The site on this bacterial transcriptional regulator posed a problem of mixed chemistry. Lysines and arginines lay across its helices and loops, interspersed with a glutamate, a proline and tyrosines, so an antibody had to accommodate both signs of charge along with nonpolar surface. All structures and binding outcomes described here were computed predictions, not measurements.

Target sequence: MTQPMKRGKLAQLAGCNPETIRYYEKIRLLHEPDRTESGHRVYSRDDQRRLKFILRSRELGFSIEGLRGLLKLVDADDYTCGEVLDVTTRHIADIKSKISDLKKLERTLLDMSSQCAGGQVPHCPIINIMSE

Starting antibody Fv: VH: EVQLQESGPSLVKPSQTLSLTCSVTGDSITSDDWSWIRKFPGNKLEYMGYIYYDGFTYYHPSLKSRISITRDTSKNQYYLQLNSVTTEDTATYYCASEGGDVWGAGTTVTVSS VL: DIVLTQSPATLSVTPGDSVSLSCRASQSIDKLLHWYQQKSHESPRLLIKYATELMSGIPSRFSGSGSGTDFTLSINSVETEDFGMYFCQQVLKRPSTFGGGTKLEIK

Residues were numbered sequentially along each chain, not by an antibody convention. Each variant was made from, and compared with, the best design so far, called the reference.

## Heavy-chain Y53D

The heavy-chain Y53D substitution was predicted to help binding. In CDR-H2, the tyrosine had rested against target K6 and H40 and hydrogen-bonded to the backbone of R7 and R41. Aspartate kept the K6 contact and bonded to the target's G8 backbone instead. A small acid probably suited this basic neighborhood, and the variant became the reference.

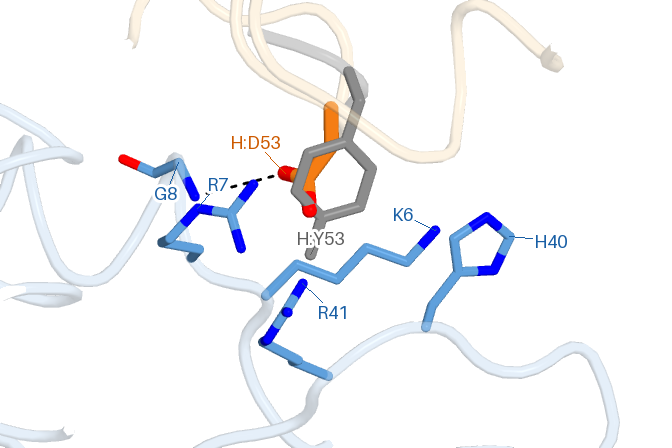
Heavy-chain Y53D, with the old side chain gray, the new one orange, and target K6, R7, G8, H40 and R41 blue. In every panel, a dashed line is a polar contact in that particular model; only those that persist from model to model count as bonds in the text.

## Heavy-chain E98D

Judged against the reference, the heavy-chain E98D variant's predicted hold on the target was far looser. The CDR-H3 glutamate had touched target P18, bonded to the E19 backbone and formed a salt bridge with R22, despite lying near E19's negative charge. Aspartate could not be placed reliably, so any explanation was tentative: a shorter acid might have kept the repulsion while reaching R22 poorly. Glutamate stayed.

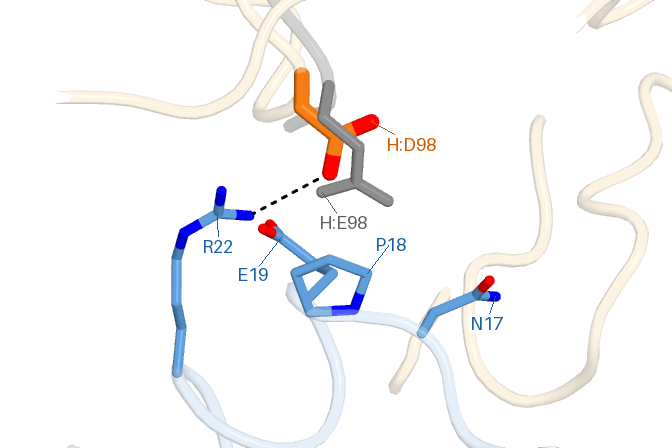
Heavy-chain E98D beside target N17, P18, E19 and R22.

## Light-chain L92F

According to the structural model, light-chain L92F left binding essentially unaffected. The CDR-L3 leucine had only grazed target C16, N17 and T20, whereas phenylalanine reached target L55 and E59. Heavy-chain D53 and D54 lost contacts with target G8, perhaps offsetting the added packing. The reference was unchanged.

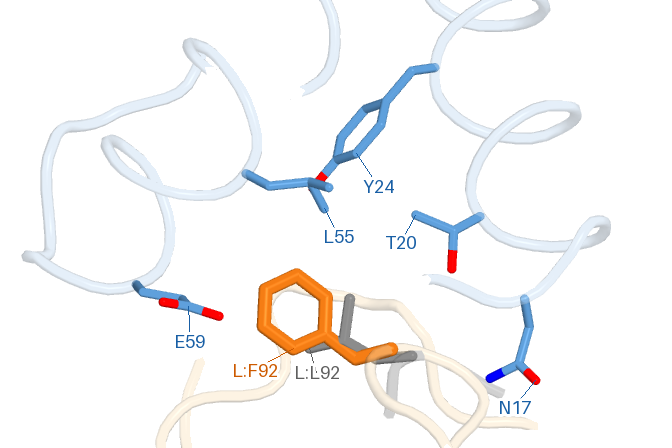
Light-chain L92F with target N17, T20, Y24, L55 and E59.

## Heavy-chain Y52L

The heavy-chain Y52L substitution helped predicted binding. This CDR-H2 tyrosine had covered target G8, A11 and P18, and leucine retained only P18. Nearby, heavy-chain Y50 and D53 lost hydrogen bonds, but heavy-chain D54 and F56 settled against target H40 and G8, respectively. The smaller hydrophobic side chain may have let its neighbors fit better. It was carried forward.

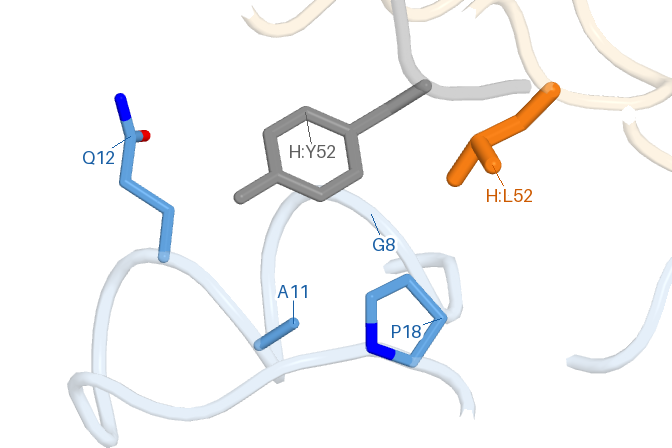
Heavy-chain Y52L near target G8, A11, Q12 and P18.

## Light-chain V91L

Compared with the reference, the light-chain V91L variant's modelled grip was neither firmer nor looser. Either residue at this CDR-L3 position lay against target E19 and used its backbone to hydrogen-bond to N17 and T20. The extra carbon apparently added little to those interactions, and valine remained.

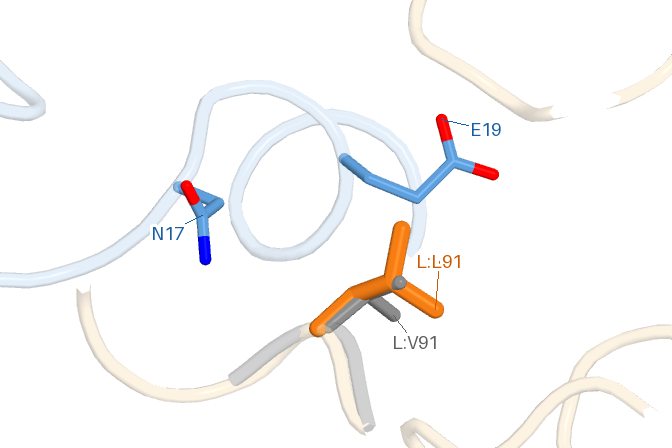
Light-chain V91L alongside target N17 and E19.

## Heavy-chain E98N

In the model, heavy-chain E98N left binding about the same. Asparagine merely brushed target N17, giving up both the salt bridge to R22 and the like-charge encounter with E19. The lost attraction and relieved repulsion may have cancelled, a trade unavailable to the still-charged aspartate. The substitution was not adopted.

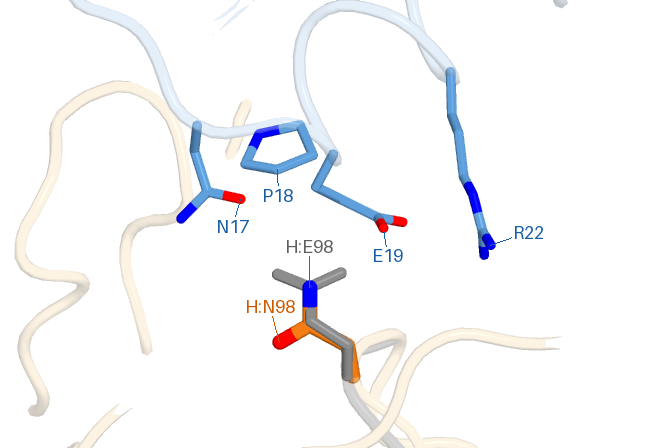
Heavy-chain E98N with target N17, P18, E19 and R22.

## Heavy-chain I29V/E98S with light-chain V91L

Together, heavy-chain I29V/E98S and light-chain V91L were predicted to help binding. Heavy-chain position 29, in CDR-H1, had no stable target contact before or after. Serine at heavy-chain 98 had none either, removing the acid from beside target E19 and R22. Light-chain L91 kept its contacts with target E19 and T20 but not the bond to N17.

Elsewhere, heavy-chain D32 and D53 gained salt bridges to target R22 and R7, respectively, while light-chain H34 and K49 lost polar contacts with target E19. This rearrangement of charge pairs may have contributed, but no single substitution could be credited, and V91L alone had been neutral. All three entered the reference.

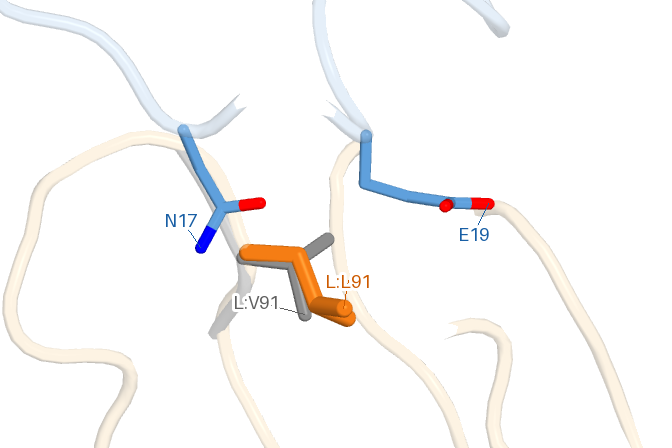
Light-chain V91L from the combined variant, with target N17 and E19.

## Light-chain K93G

The light-chain K93G variant's computed hold was about as firm as the reference's. The CDR-L3 lysine had skimmed target G15 and N17. Glycine made a backbone hydrogen bond to N17, while light-chain L92 lost its bond to target T20. The exchange seemed even, and lysine was kept.

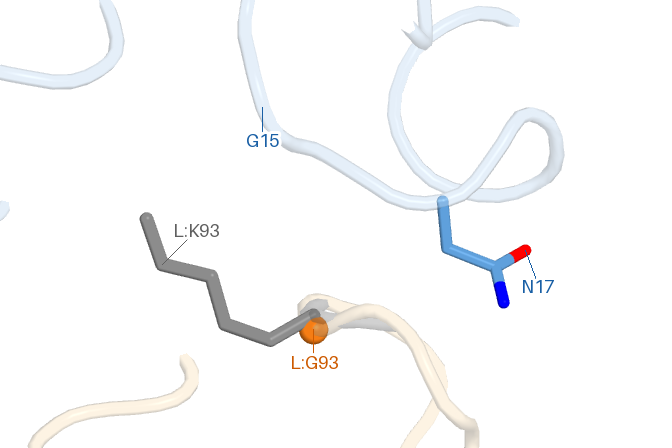
Light-chain K93G near target G15 and N17.

## Light-chain K31E

According to the model, light-chain K31E made no real difference to binding. In CDR-L1, glutamate replaced a glancing contact with target Y23 with packing and a hydrogen bond. Such bonds compete with water, which might explain the lack of benefit. The reference stood.

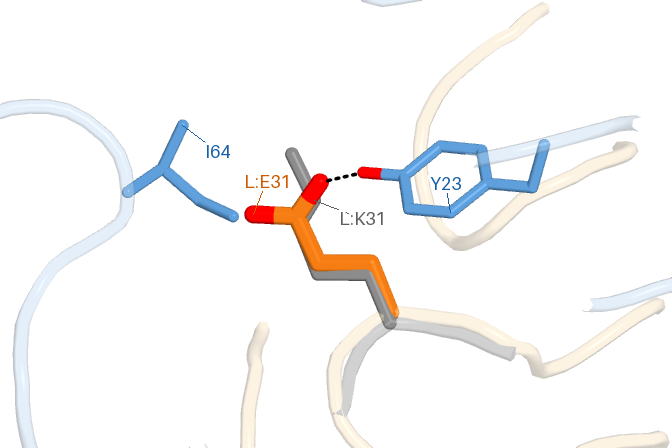
Light-chain K31E with target Y23 and I64.

## Heavy-chain F56P

The heavy-chain F56P substitution hurt predicted binding. The CDR-H2 phenylalanine had lain against target G8 and Q12, whereas proline found no lasting contact, and light-chain R94 also lost touch with Q12. Lost packing was a likely cause, possibly compounded by proline's constrained backbone. The variant was dropped.

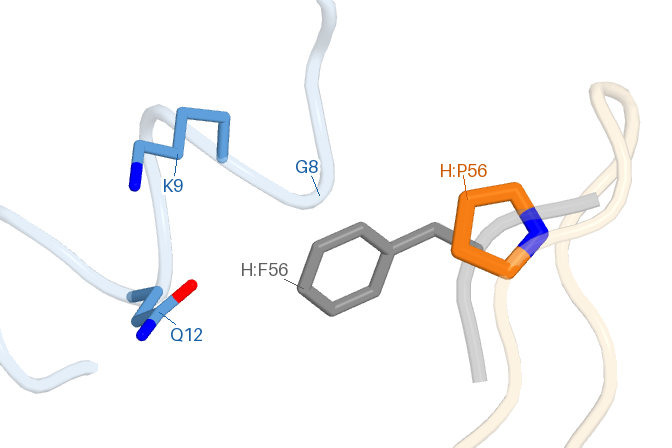
Heavy-chain F56P beside target G8, K9 and Q12.

## Heavy-chain F56L

Relative to the reference, the heavy-chain F56L variant's predicted hold was looser. Leucine reached target G8 but not Q12, and heavy-chain D54 parted from target H40. Together with the proline result, this suggested that the ring's reach or shape mattered beyond simple hydrophobicity. Phenylalanine stayed.

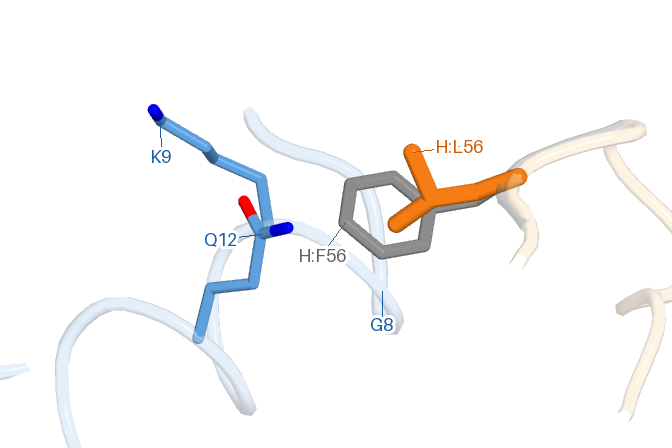
Heavy-chain F56L beside target G8, K9 and Q12.

## Heavy-chain D54A

In the structural model, heavy-chain D54A greatly decreased binding. The CDR-H2 aspartate had sat against target K6 and H40, but alanine met G8 and K9 instead. Other losses included the salt bridge from heavy-chain D53 to target R7 and the hydrogen bond from light-chain D30 to target Y24. The acid may have helped position the antibody on this basic patch even without a salt bridge of its own, and it was retained.

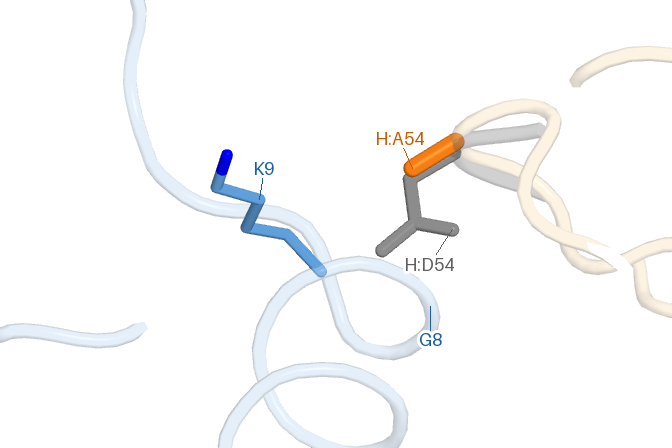
Heavy-chain D54A with target G8 and K9, the old binder superimposed on the new pose.

## Heavy-chain V29F/D54P with light-chain L92A

Combining heavy-chain V29F/D54P with light-chain L92A was predicted to hurt binding severely. Heavy-chain position 29 still made no stable contact, and proline abandoned target K6 and H40. Light-chain A92 only grazed target N17 and T20, where leucine had made backbone hydrogen bonds.

Heavy-chain D32 lost its salt bridge to target R22, and heavy-chain D33 and D53 lost theirs to target R7, although D53 paired with target K6 instead. Removal of the aspartate was a plausible contributor, given D54A, but the effects could not be separated. None of these substitutions was kept.

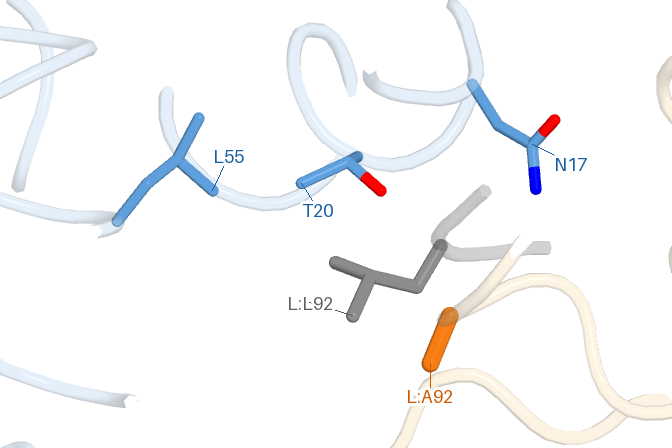
Light-chain L92A from the combined variant, with target N17, T20 and L55.

## Heavy-chain G99A

Against the reference, the heavy-chain G99A variant's modelled hold was neither tighter nor weaker. The CDR-H3 glycine had marginal contact with target E19, and alanine only brushed E19 and R22. The methyl group seemed to fit without doing useful work, and glycine remained.

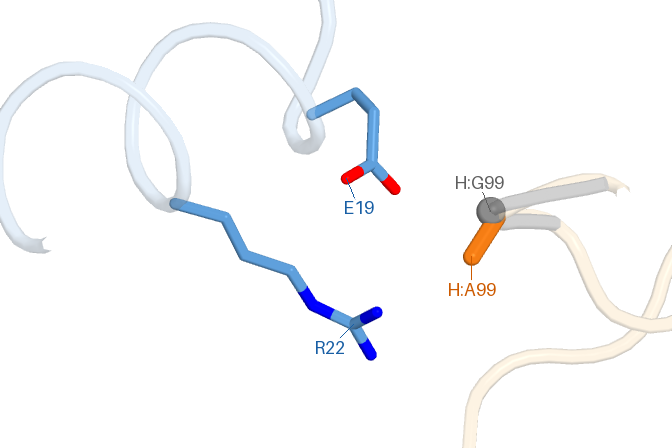
Heavy-chain G99A near target E19 and R22.

## Heavy-chain D32L

The model indicated that heavy-chain D32L left binding essentially unchanged. Leucine gave up this CDR-H1 position's salt bridge to target R22 and made no stable contact in return. Heavy-chain D33 also paired with R22 in the reference, which may have made D32 dispensable. The reference was retained.

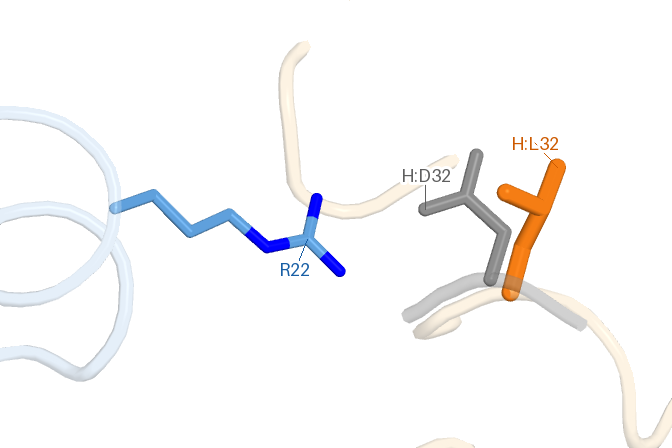
Heavy-chain D32L beside target R22.

## Heavy-chain L52E with light-chain L91V/K93I

The combination of heavy-chain L52E and light-chain L91V/K93I hurt predicted binding badly. Glutamate exchanged packing against target P18 for a hydrogen bond to the G8 backbone, while both light-chain positions kept their contacts. Light-chain K49 regained its salt bridge to target E19, but heavy-chain D32 and D53 lost theirs, and heavy-chain D54 left target H40. Placing a charge at a nonpolar contact was a reasonable suspect, although L52E was never tested alone. The variant was discarded.

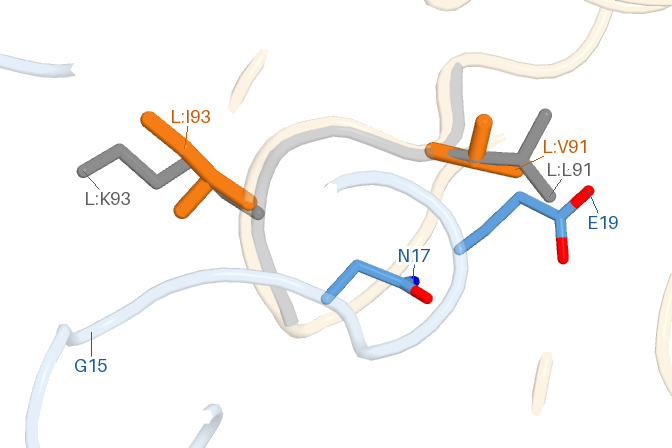
Light-chain L91V/K93I with target G15, N17 and E19.

## The resulting design and its interface

The best design carried heavy-chain I29V/Y52L/Y53D/E98S and light-chain V91L. It was predicted to bind far better than the starting antibody, with moderate confidence in the modelled interface.

Final sequence: VH: EVQLQESGPSLVKPSQTLSLTCSVTGDSVTSDDWSWIRKFPGNKLEYMGYILDDGFTYYHPSLKSRISITRDTSKNQYYLQLNSVTTEDTATYYCASSGGDVWGAGTTVTVSS VL: DIVLTQSPATLSVTPGDSVSLSCRASQSIDKLLHWYQQKSHESPRLLIKYATELMSGIPSRFSGSGSGTDFTLSINSVETEDFGMYFCQQLLKRPSTFGGGTKLEIK

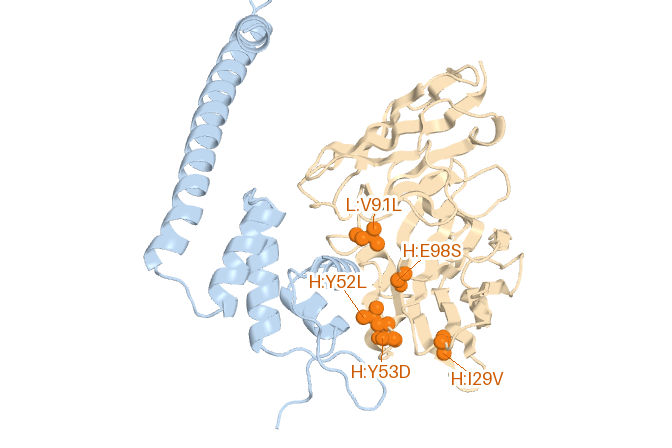
The whole final complex, with the target pale blue, the binder pale orange, and side chains differing from the start shown as orange spheres.

The predictions favored a CDR-H2 that combined small acids with nonpolar packing. Aspartates at heavy-chain 53 and 54 faced target K6, R7 and H40, leucine at heavy-chain 52 met target P18, and an aromatic ring at heavy-chain 56 spanned target G8 and Q12. Heavy-chain 98 could be neutral, whereas aspartate there, near target E19, was strongly disfavored.

Light-chain L91 and L92 hydrogen-bonded through their backbones to the target's N17 to T20 stretch, and each position tolerated another hydrophobic side chain. Other contacts came from positions that were never varied, so their preferences remained untested. Heavy-chain D33 and light-chain D30 and E53 paired with target arginines or lysine, while Y50 of each chain and light-chain L32 and R94 supplied packing.

The predictions argued against removing heavy-chain D54, shrinking heavy-chain F56 or, less certainly, charging heavy-chain 52. Extra contacts at light-chain 31, 92 and 93 brought no predicted gain. The favored binder presented acids to the target's basic residues and kept close nonpolar packing beside them.